# Ranking minibinder variants against a bacterial nucleotidyltransferase

The target is a bacterial nucleotidyltransferase.

Target sequence: MFLLRITEALKKKKIDYALVGGYALSLHGAVRGTIDVDIVIRSSKKDYVALEKALLAFGLAPKLPVDAQQIFDFREEYIKNKNLVAWSFYNPKNPIELLDIIITHDLQKMKTEKIHFQNHEVKVASISELISMKKKSGRTQDKEDIKALESIRRKK

Starting minibinder sequence: MSEEEKAEKEVERIMQLMKEYEINLLDPLIKELLDALEKYQDGKISGMEVMKVVEKIKKSEKFKKNNPELWEELQK

Modelled complex:
Amino acid sequence: MFLLRITEALKKKKIDYALVGGYALSLHGAVRGTIDVDIVIRSSKKDYVALEKALLAFGLAPKLPVDAQQIFDFREEYIKNKNLVAWSFYNPKNPIELLDIIITHDLQKMKTEKIHFQNHEVKVASISELISMKKKSGRTQDKEDIKALESIRRKK
Amino acid sequence: MSEEEKAEKEVERIMQLMKEYEINLLDPLIKELLDALEKYQDGKISGMEVMKVVEKIKKSEKFKKNNPELWEELQK
């Protein structure tokens, strides 16, 4: 399972991360998401460069010809001028193995929790953080996701 | 077209569907399909072996209830 292989690799390389997006929703108990793995890391050049090295060593390739330094130094311009929200990687040997780094958020400013899944421990954005991220995007599917997350939060 | 060639084309279509559809990511049959696709891409199993997992999915009422949009596309 790509989710567990990639999150274990990041832990071994001491890359601090949190899951967001579809897998984070599913791990909190929401039932739907796409198969891509979405993460947030600390917004620092050091962490972006370290992440890139770890992903290349894992066997992933970037979707765009932009390196870690370019993404970090110019992310505000990329977000504003190109509506870019993710720095994306894929496995050339298995193209359904997709990893997105969400560049619009900073792990240092996020509440996270640890969830146990299939004998692994993964770090996940809190339900409140996921609701906040979904409200900012404003898509119709995001409204259903917010309702599901609010329901799960009430039961806790 | 041979049965193997038909299976390989269908596997490629299924991989594209997996990228586009929202599904129950923790469904045991989704895990089984993803594991088969990984072995297929590594050259360890054939496309016909992947299609055996797909046939289980196409016959699963539980999967249909949990993943109705993907289930419908797999019937085509």

All structures and changes in binding described here are computed predictions, not laboratory measurements.

## L34E

What happens when glutamate replaces L34 in the binder's second helix?

Result: The variant ranks lower than the starting design, which remains the reference, meaning the best design so far. L34 only grazes target Y23 and I96, yet with glutamate the binder cannot be placed reliably. A charge may be hard to accommodate beside these largely nonpolar side chains.

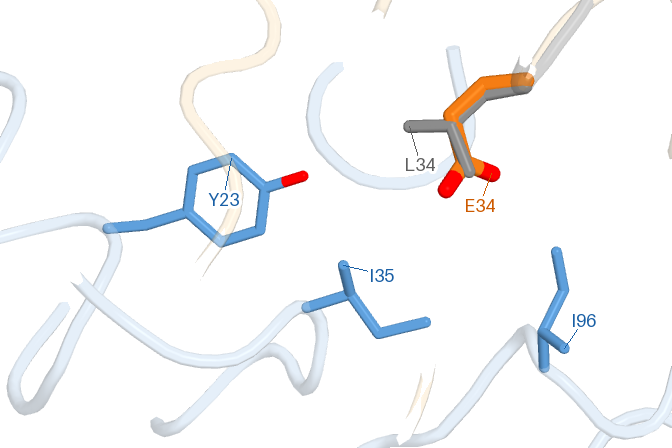
L34E overlaid on the reference pose, with the old side chain gray, the new one orange, and target Y23, I35 and I96 blue. In every panel, a dashed line is a polar contact in that particular model; the text goes by what most predictions agree on, which may be fewer bonds.

## K31I

How does the binder fare with isoleucine in place of K31, also in helix 2?

Result: It ranks higher, and K31I becomes part of the reference. The lysine lies against target Q118, whereas the isoleucine meets target M1. A hydrophobic side chain is a plausible partner for methionine, which may explain the gain.

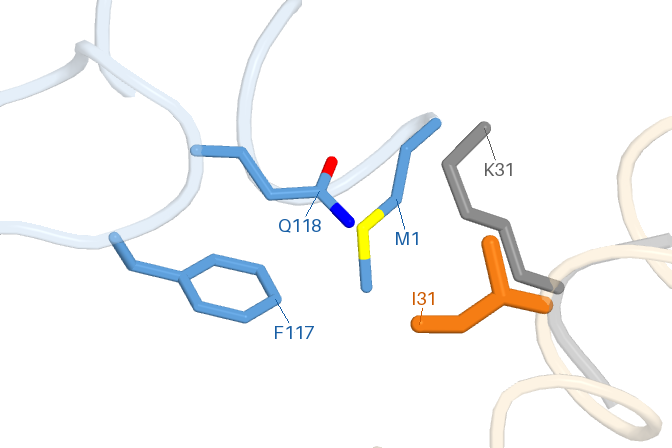
K31I with target M1, F117 and Q118.

## L37Y

What does tyrosine do at position 37, farther along helix 2?

Result: L37Y ranks lower than the reference. The leucine rests on target I96, and the tyrosine keeps that contact while also reaching target N94. The extra reach brings no benefit, perhaps because a large ring with a polar tip fits this spot less comfortably.

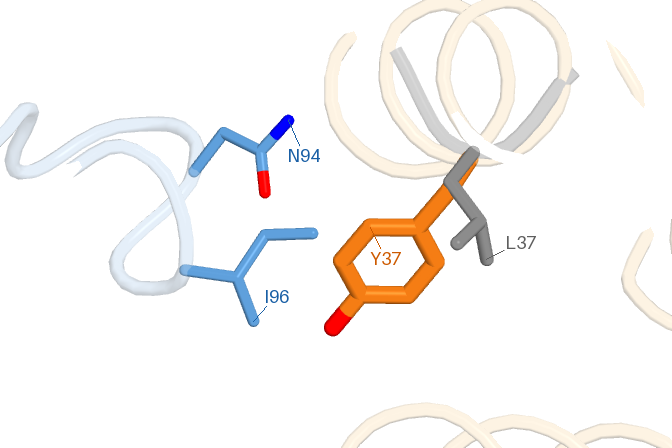
L37Y with target N94 and I96.

## L25I

How does isoleucine compare with L25, in the loop after the binder's first helix?

Result: This replacement ranks lower. L25 nestles among target G22, Y23, G33, T34 and I35, while isoleucine loses both glycines and picks up S26. Branching closer to the backbone probably spoils the close approach that the glycines allow.

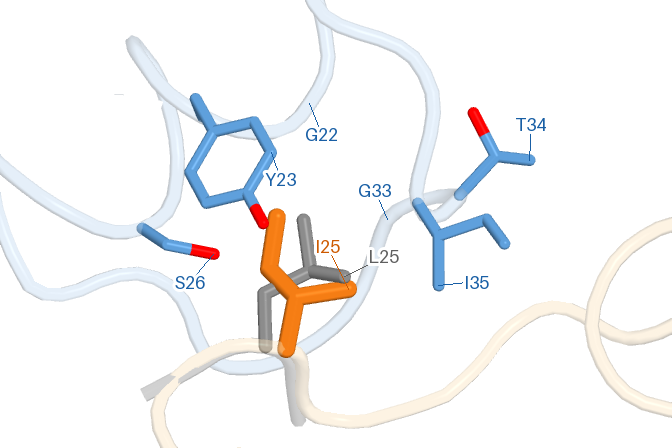
L25I among target G22, Y23, S26, G33, T34 and I35.

## E22K/I31M

What follows from reversing the charge at loop position 22 while putting methionine at 31?

Result: The pair ranks far lower, and the binder adopts a different pose. E22 lies against target R32 and G33, but K22 finds no lasting partner. Residue 31 leaves target M1 for N81 and K82. Repulsion between the lysine and target R32 could contribute, though the two replacements cannot be judged separately.

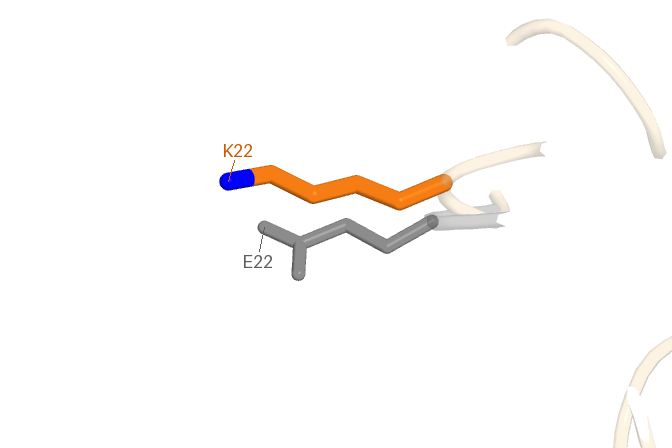
E22K with the old binder overlaid on the new pose and no target residue near enough to draw.

## E22Q

What if binder E22 keeps its size but loses its charge, becoming glutamine?

Result: The variant ranks about level with the reference, so E22 stays. Glutamine keeps the contact with target G33, makes a backbone hydrogen bond to R32, touches Q141 and removes a like charge near target D145. Binder E38 also settles against target R5. These apparent gains leave the ranking much the same, suggesting that the negative charge is dispensable here.

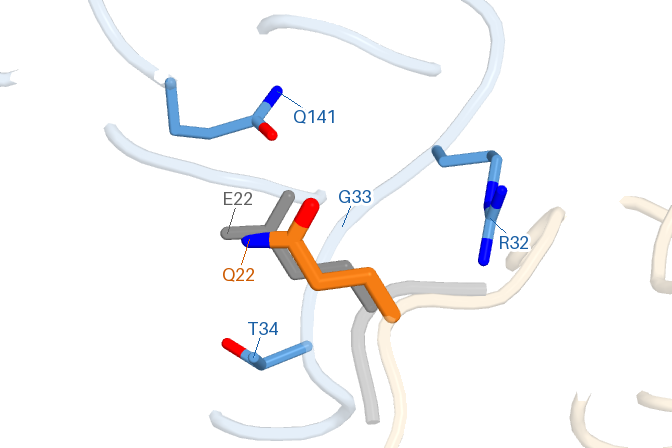
E22Q with target R32, G33, T34 and Q141.

## E22P/L25F

How does the binder's loop respond to proline at 22 together with phenylalanine at 25?

Result: The design ranks far lower and has no dependable pose. In the reference, both positions touch the target loop around G33, and L25 also reaches target G22 and Y23. Proline may constrain the backbone and phenylalanine may crowd the leucine's site, so either could be responsible.

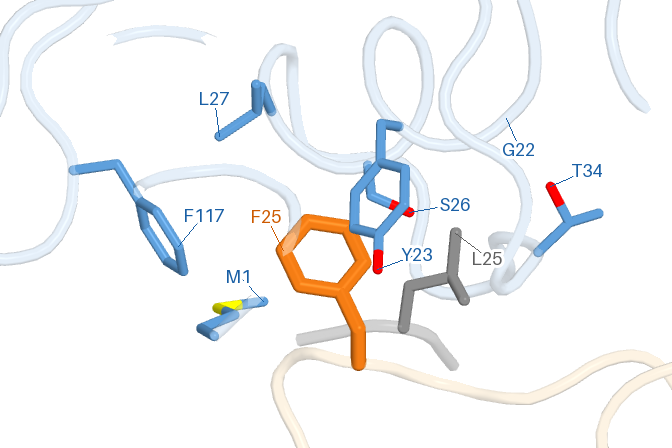
L25F with target M1, G22, Y23, S26, L27, T34 and F117.

## N24L/L25R

What comes of placing leucine at 24 and arginine at 25 in the same loop?

Result: This variant ranks far lower, and its placement on the target is uncertain. In the reference, N24 touches target V31 and shares a backbone hydrogen bond with it, while L25 sits by target Y23 and I35. Burying arginine's charge there is a likely cost, although N24L may add its own.

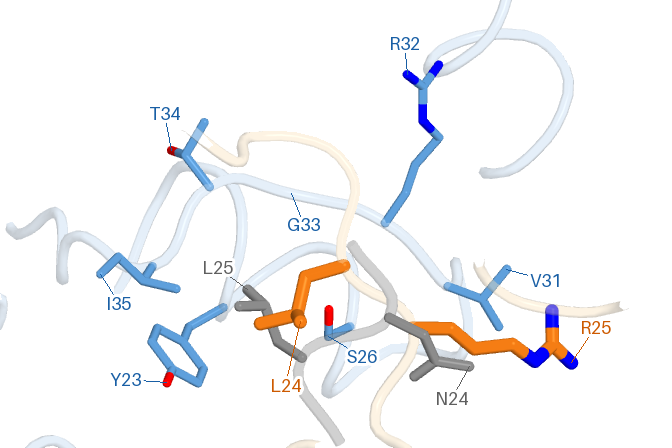
N24L/L25R overlaid on the reference pose, with target Y23, S26, V31, R32, G33, T34 and I35.

## I23S

What is the effect of a small, polar serine at binder loop position 23?

Result: I23S ranks far lower, with no convincing arrangement of the complex. I23 forms a backbone-to-backbone hydrogen bond with target G33 and leans on target I35. Serine could in principle make the same bond, so the loss points to the hydrophobic side chain, which may hold the loop in shape.

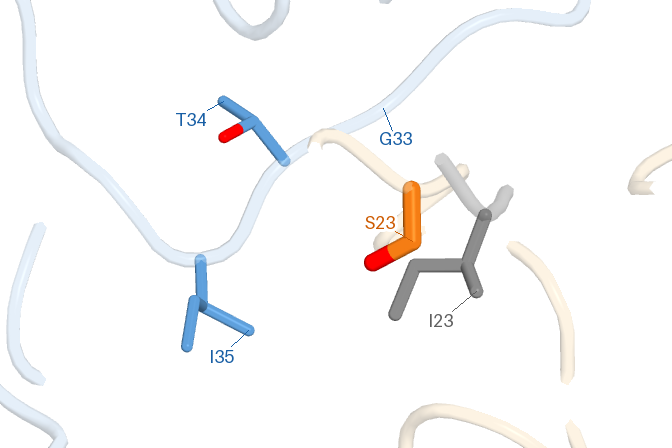
I23S with target G33, T34 and I35.

## Y21L

Where does a variant with leucine in place of loop residue Y21 stand?

Result: Its rank is essentially unchanged, and the reference keeps Y21. Both side chains merely brush target G33 and T34, so the ring and its hydroxyl appear to add little to the interface.

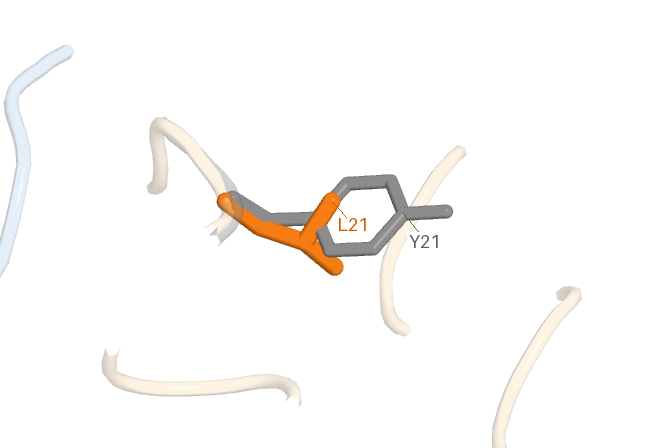
Y21L, with no target residue close enough to be shown.

## L37I

How does isoleucine compare with leucine at position 37 of helix 2?

Result: L37I ranks higher and joins K31I in the reference. Both residues rest on target I96, so the contacts alone do not explain the gain. Taken with L37Y, it suggests that shape matters here, with a compact branched side chain fitting best.

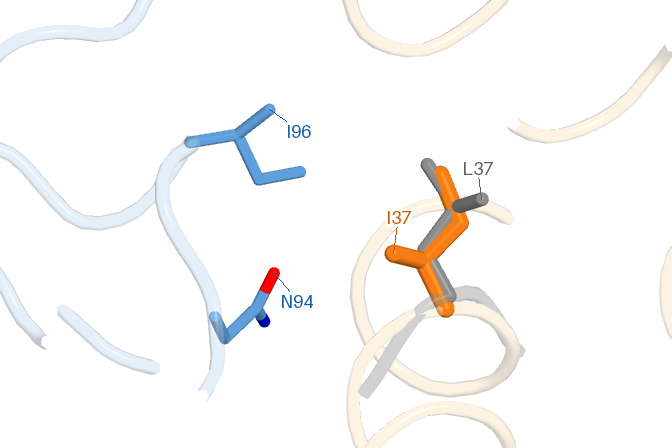
L37I with target N94 and I96.

## L25V/L26E

What happens when the binder's adjacent loop leucines become valine and glutamate?

Result: The variant ranks far lower, and no trustworthy pose emerges. In the reference, L26 covers target Y23, S26, L27 and F117, next to the site that L25 fills. Glutamate would bring a charge to this mostly hydrophobic patch, and valine may be too short for the neighboring site. Their separate effects are unknown.

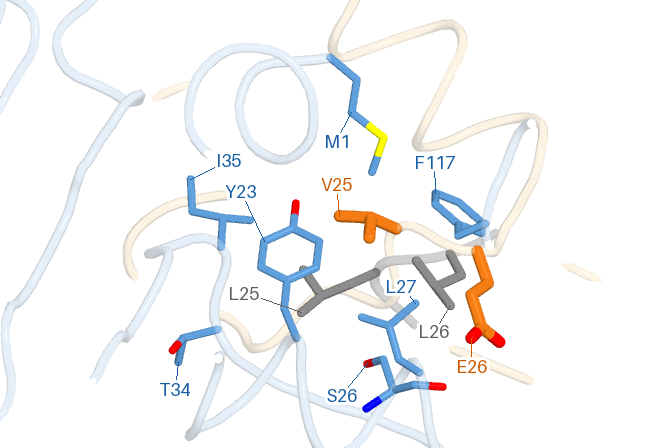
L25V/L26E overlaid on the reference pose, with target M1, Y23, S26, L27, T34, I35 and F117.

## M18E/K19L

How do glutamate at 18 and leucine at 19 fare in the binder's first helix?

Result: Together they rank far lower and leave the binder's position unresolved. M18 lightly touches target I35, and K19 lies along target I96 and L98. Leucine might seem suited to those nonpolar partners and glutamate less so, but neither replacement is tested alone.

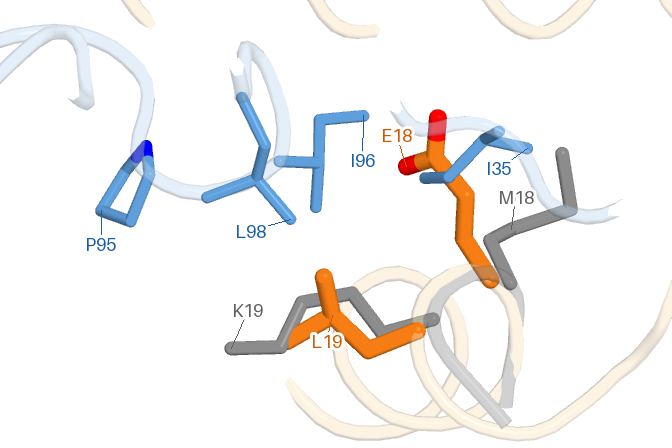
M18E/K19L overlaid on the reference pose, with target I35, P95, I96 and L98.

## E22P

What does proline at loop position 22 do on its own?

Result: E22P ranks far lower. In the current reference, E22 forms a salt bridge with target R32 and touches G33. Proline only rests against R32, and binder K19 loses its contact with target L98. Since neutral glutamine is tolerated in an earlier variant, proline's restricted backbone is a likelier cause than the missing charge.

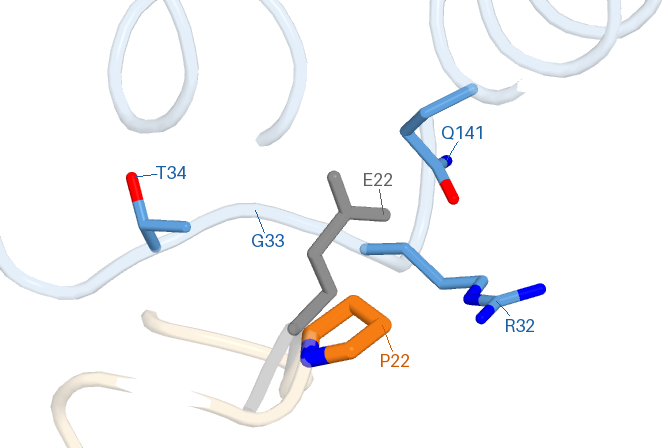
E22P with target R32, G33, T34 and Q141.

## I23E/Q41Y

What if glutamate takes loop position 23 and tyrosine takes position 41 in helix 2?

Result: The combination ranks far lower. E23 retains the backbone hydrogen bond with target G33 but loses I35, while Y41 adds target P95 to the existing N94 contact. Binder M15 also reaches P95, and binder E22 meets target Q141 while nearing the like-charged D145. Losing the hydrophobic side chain at 23 would fit the I23S outcome, though Q41Y may share responsibility.

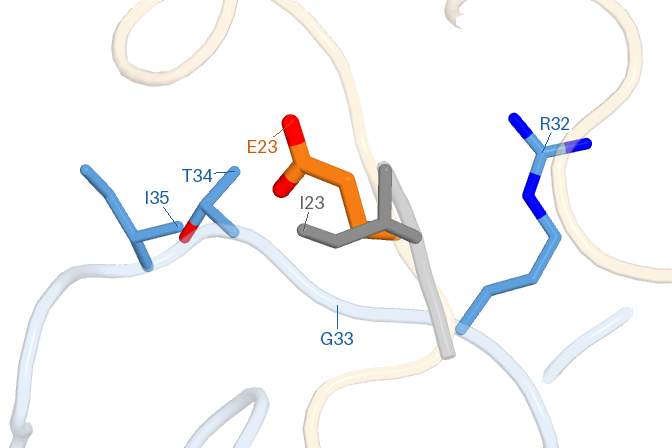
I23E with target R32, G33, T34 and I35.

## E22Y/L26R

How does the loop fare with tyrosine at 22 and arginine at 26?

Result: This design ranks far lower and cannot be positioned with confidence. Tyrosine cannot reproduce E22's salt bridge with target R32, and arginine puts a long, charged side chain where L26 meets target L27 and F117. Either replacement, or both, could account for the drop.

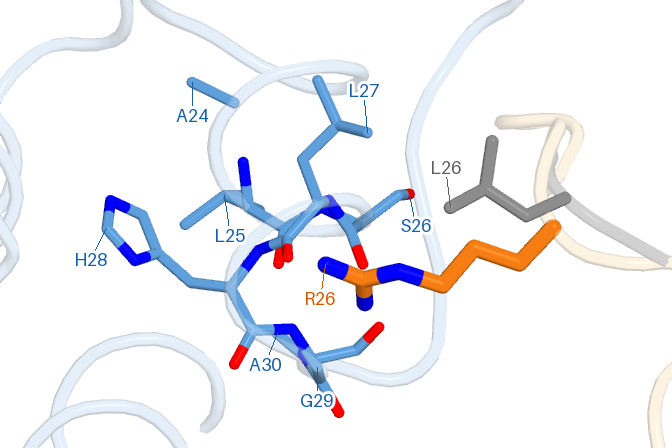
L26R overlaid on the reference pose, with target A24, L25, S26, L27, H28, G29 and A30.

## L34E/Q41A

What happens in helix 2 when glutamate at 34 is paired with alanine at 41?

Result: The variant ranks higher, and both replacements are kept. Where L34 skims target Y23 and I96, E34 lies against target M1 and hydrogen bonds to the backbone of F2. A41 touches target N94, as the glutamine does. Binder M15 and E22 gain contacts with target P95 and Q141, respectively, while binder I23 and N24 stop leaning on target I35 and V31.

L34E alone ranks lower in the starting design, so its effect seems to depend on context. Q41A, K31I or L37I may help the glutamate reach a polar partner, but neither new replacement can be credited alone.

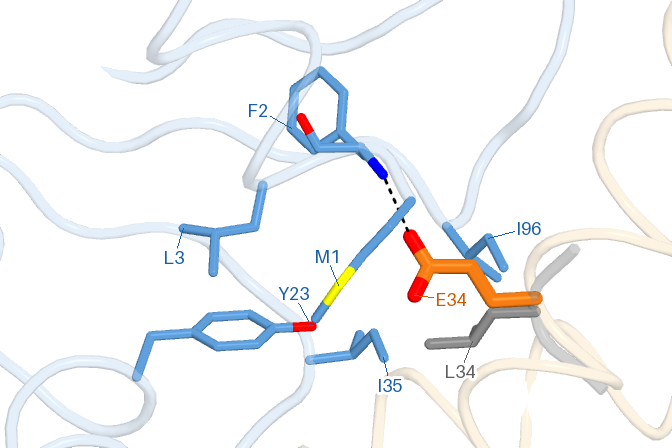
L34E with target M1, F2, L3, Y23, I35 and I96.

## K31I/L34E/L37I/Q41A

The best design overall carries these four replacements, all in helix 2. It ranks far higher than the start, and its interface is predicted with confidence.

Final sequence: MSEEEKAEKEVERIMQLMKEYEINLLDPLIIELEDAIEKYADGKISGMEVMKVVEKIKKSEKFKKNNPELWEELQK

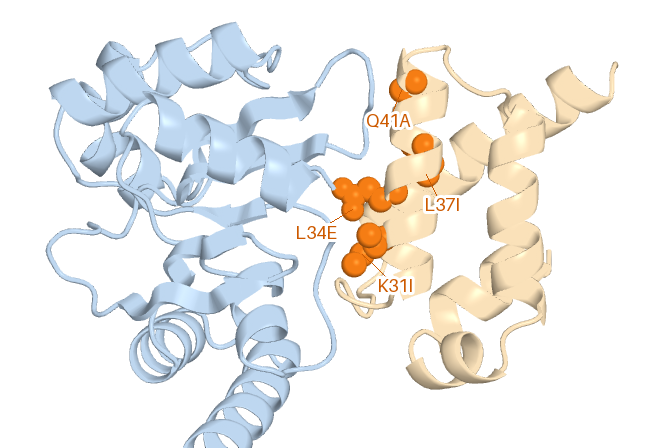
The final complex, with the target pale blue, the binder pale orange and the side chains that differ from the start as orange spheres.

## What does this target want from a binder?

The predictions favor a binder loop that combines backbone hydrogen bonds to target R32 and G33 with closely fitted hydrophobic side chains. Binder L25 sits among target G22, Y23 and G33 to I35, where even isoleucine ranks lower, and binder L26 covers the patch around target L27 and F117. Position 23 favors isoleucine over the polar residues tried, possibly for loop shape, since its contact with target I35 is absent from the final design. Position 22 accepts glutamate or glutamine.

Along the binder's helices, M15, M18, K19 and I37 surround target I96, and a hydrophobic I31 meets target M1. Acidic side chains supply polar links: E34 and D35 bond to the backbone at the target's N terminus, while E38 and E69 pair with target R5 and R32. Of these, only position 34 is varied, and glutamate there is favored only in the company of I31, I37 and a small A41.

The predictions argue against proline at 22, serine at 23 and tyrosine at 37. Charged replacements at 18, 23, 25 and 26, and lysine at 22, also look best avoided, although that evidence comes entirely from paired replacements.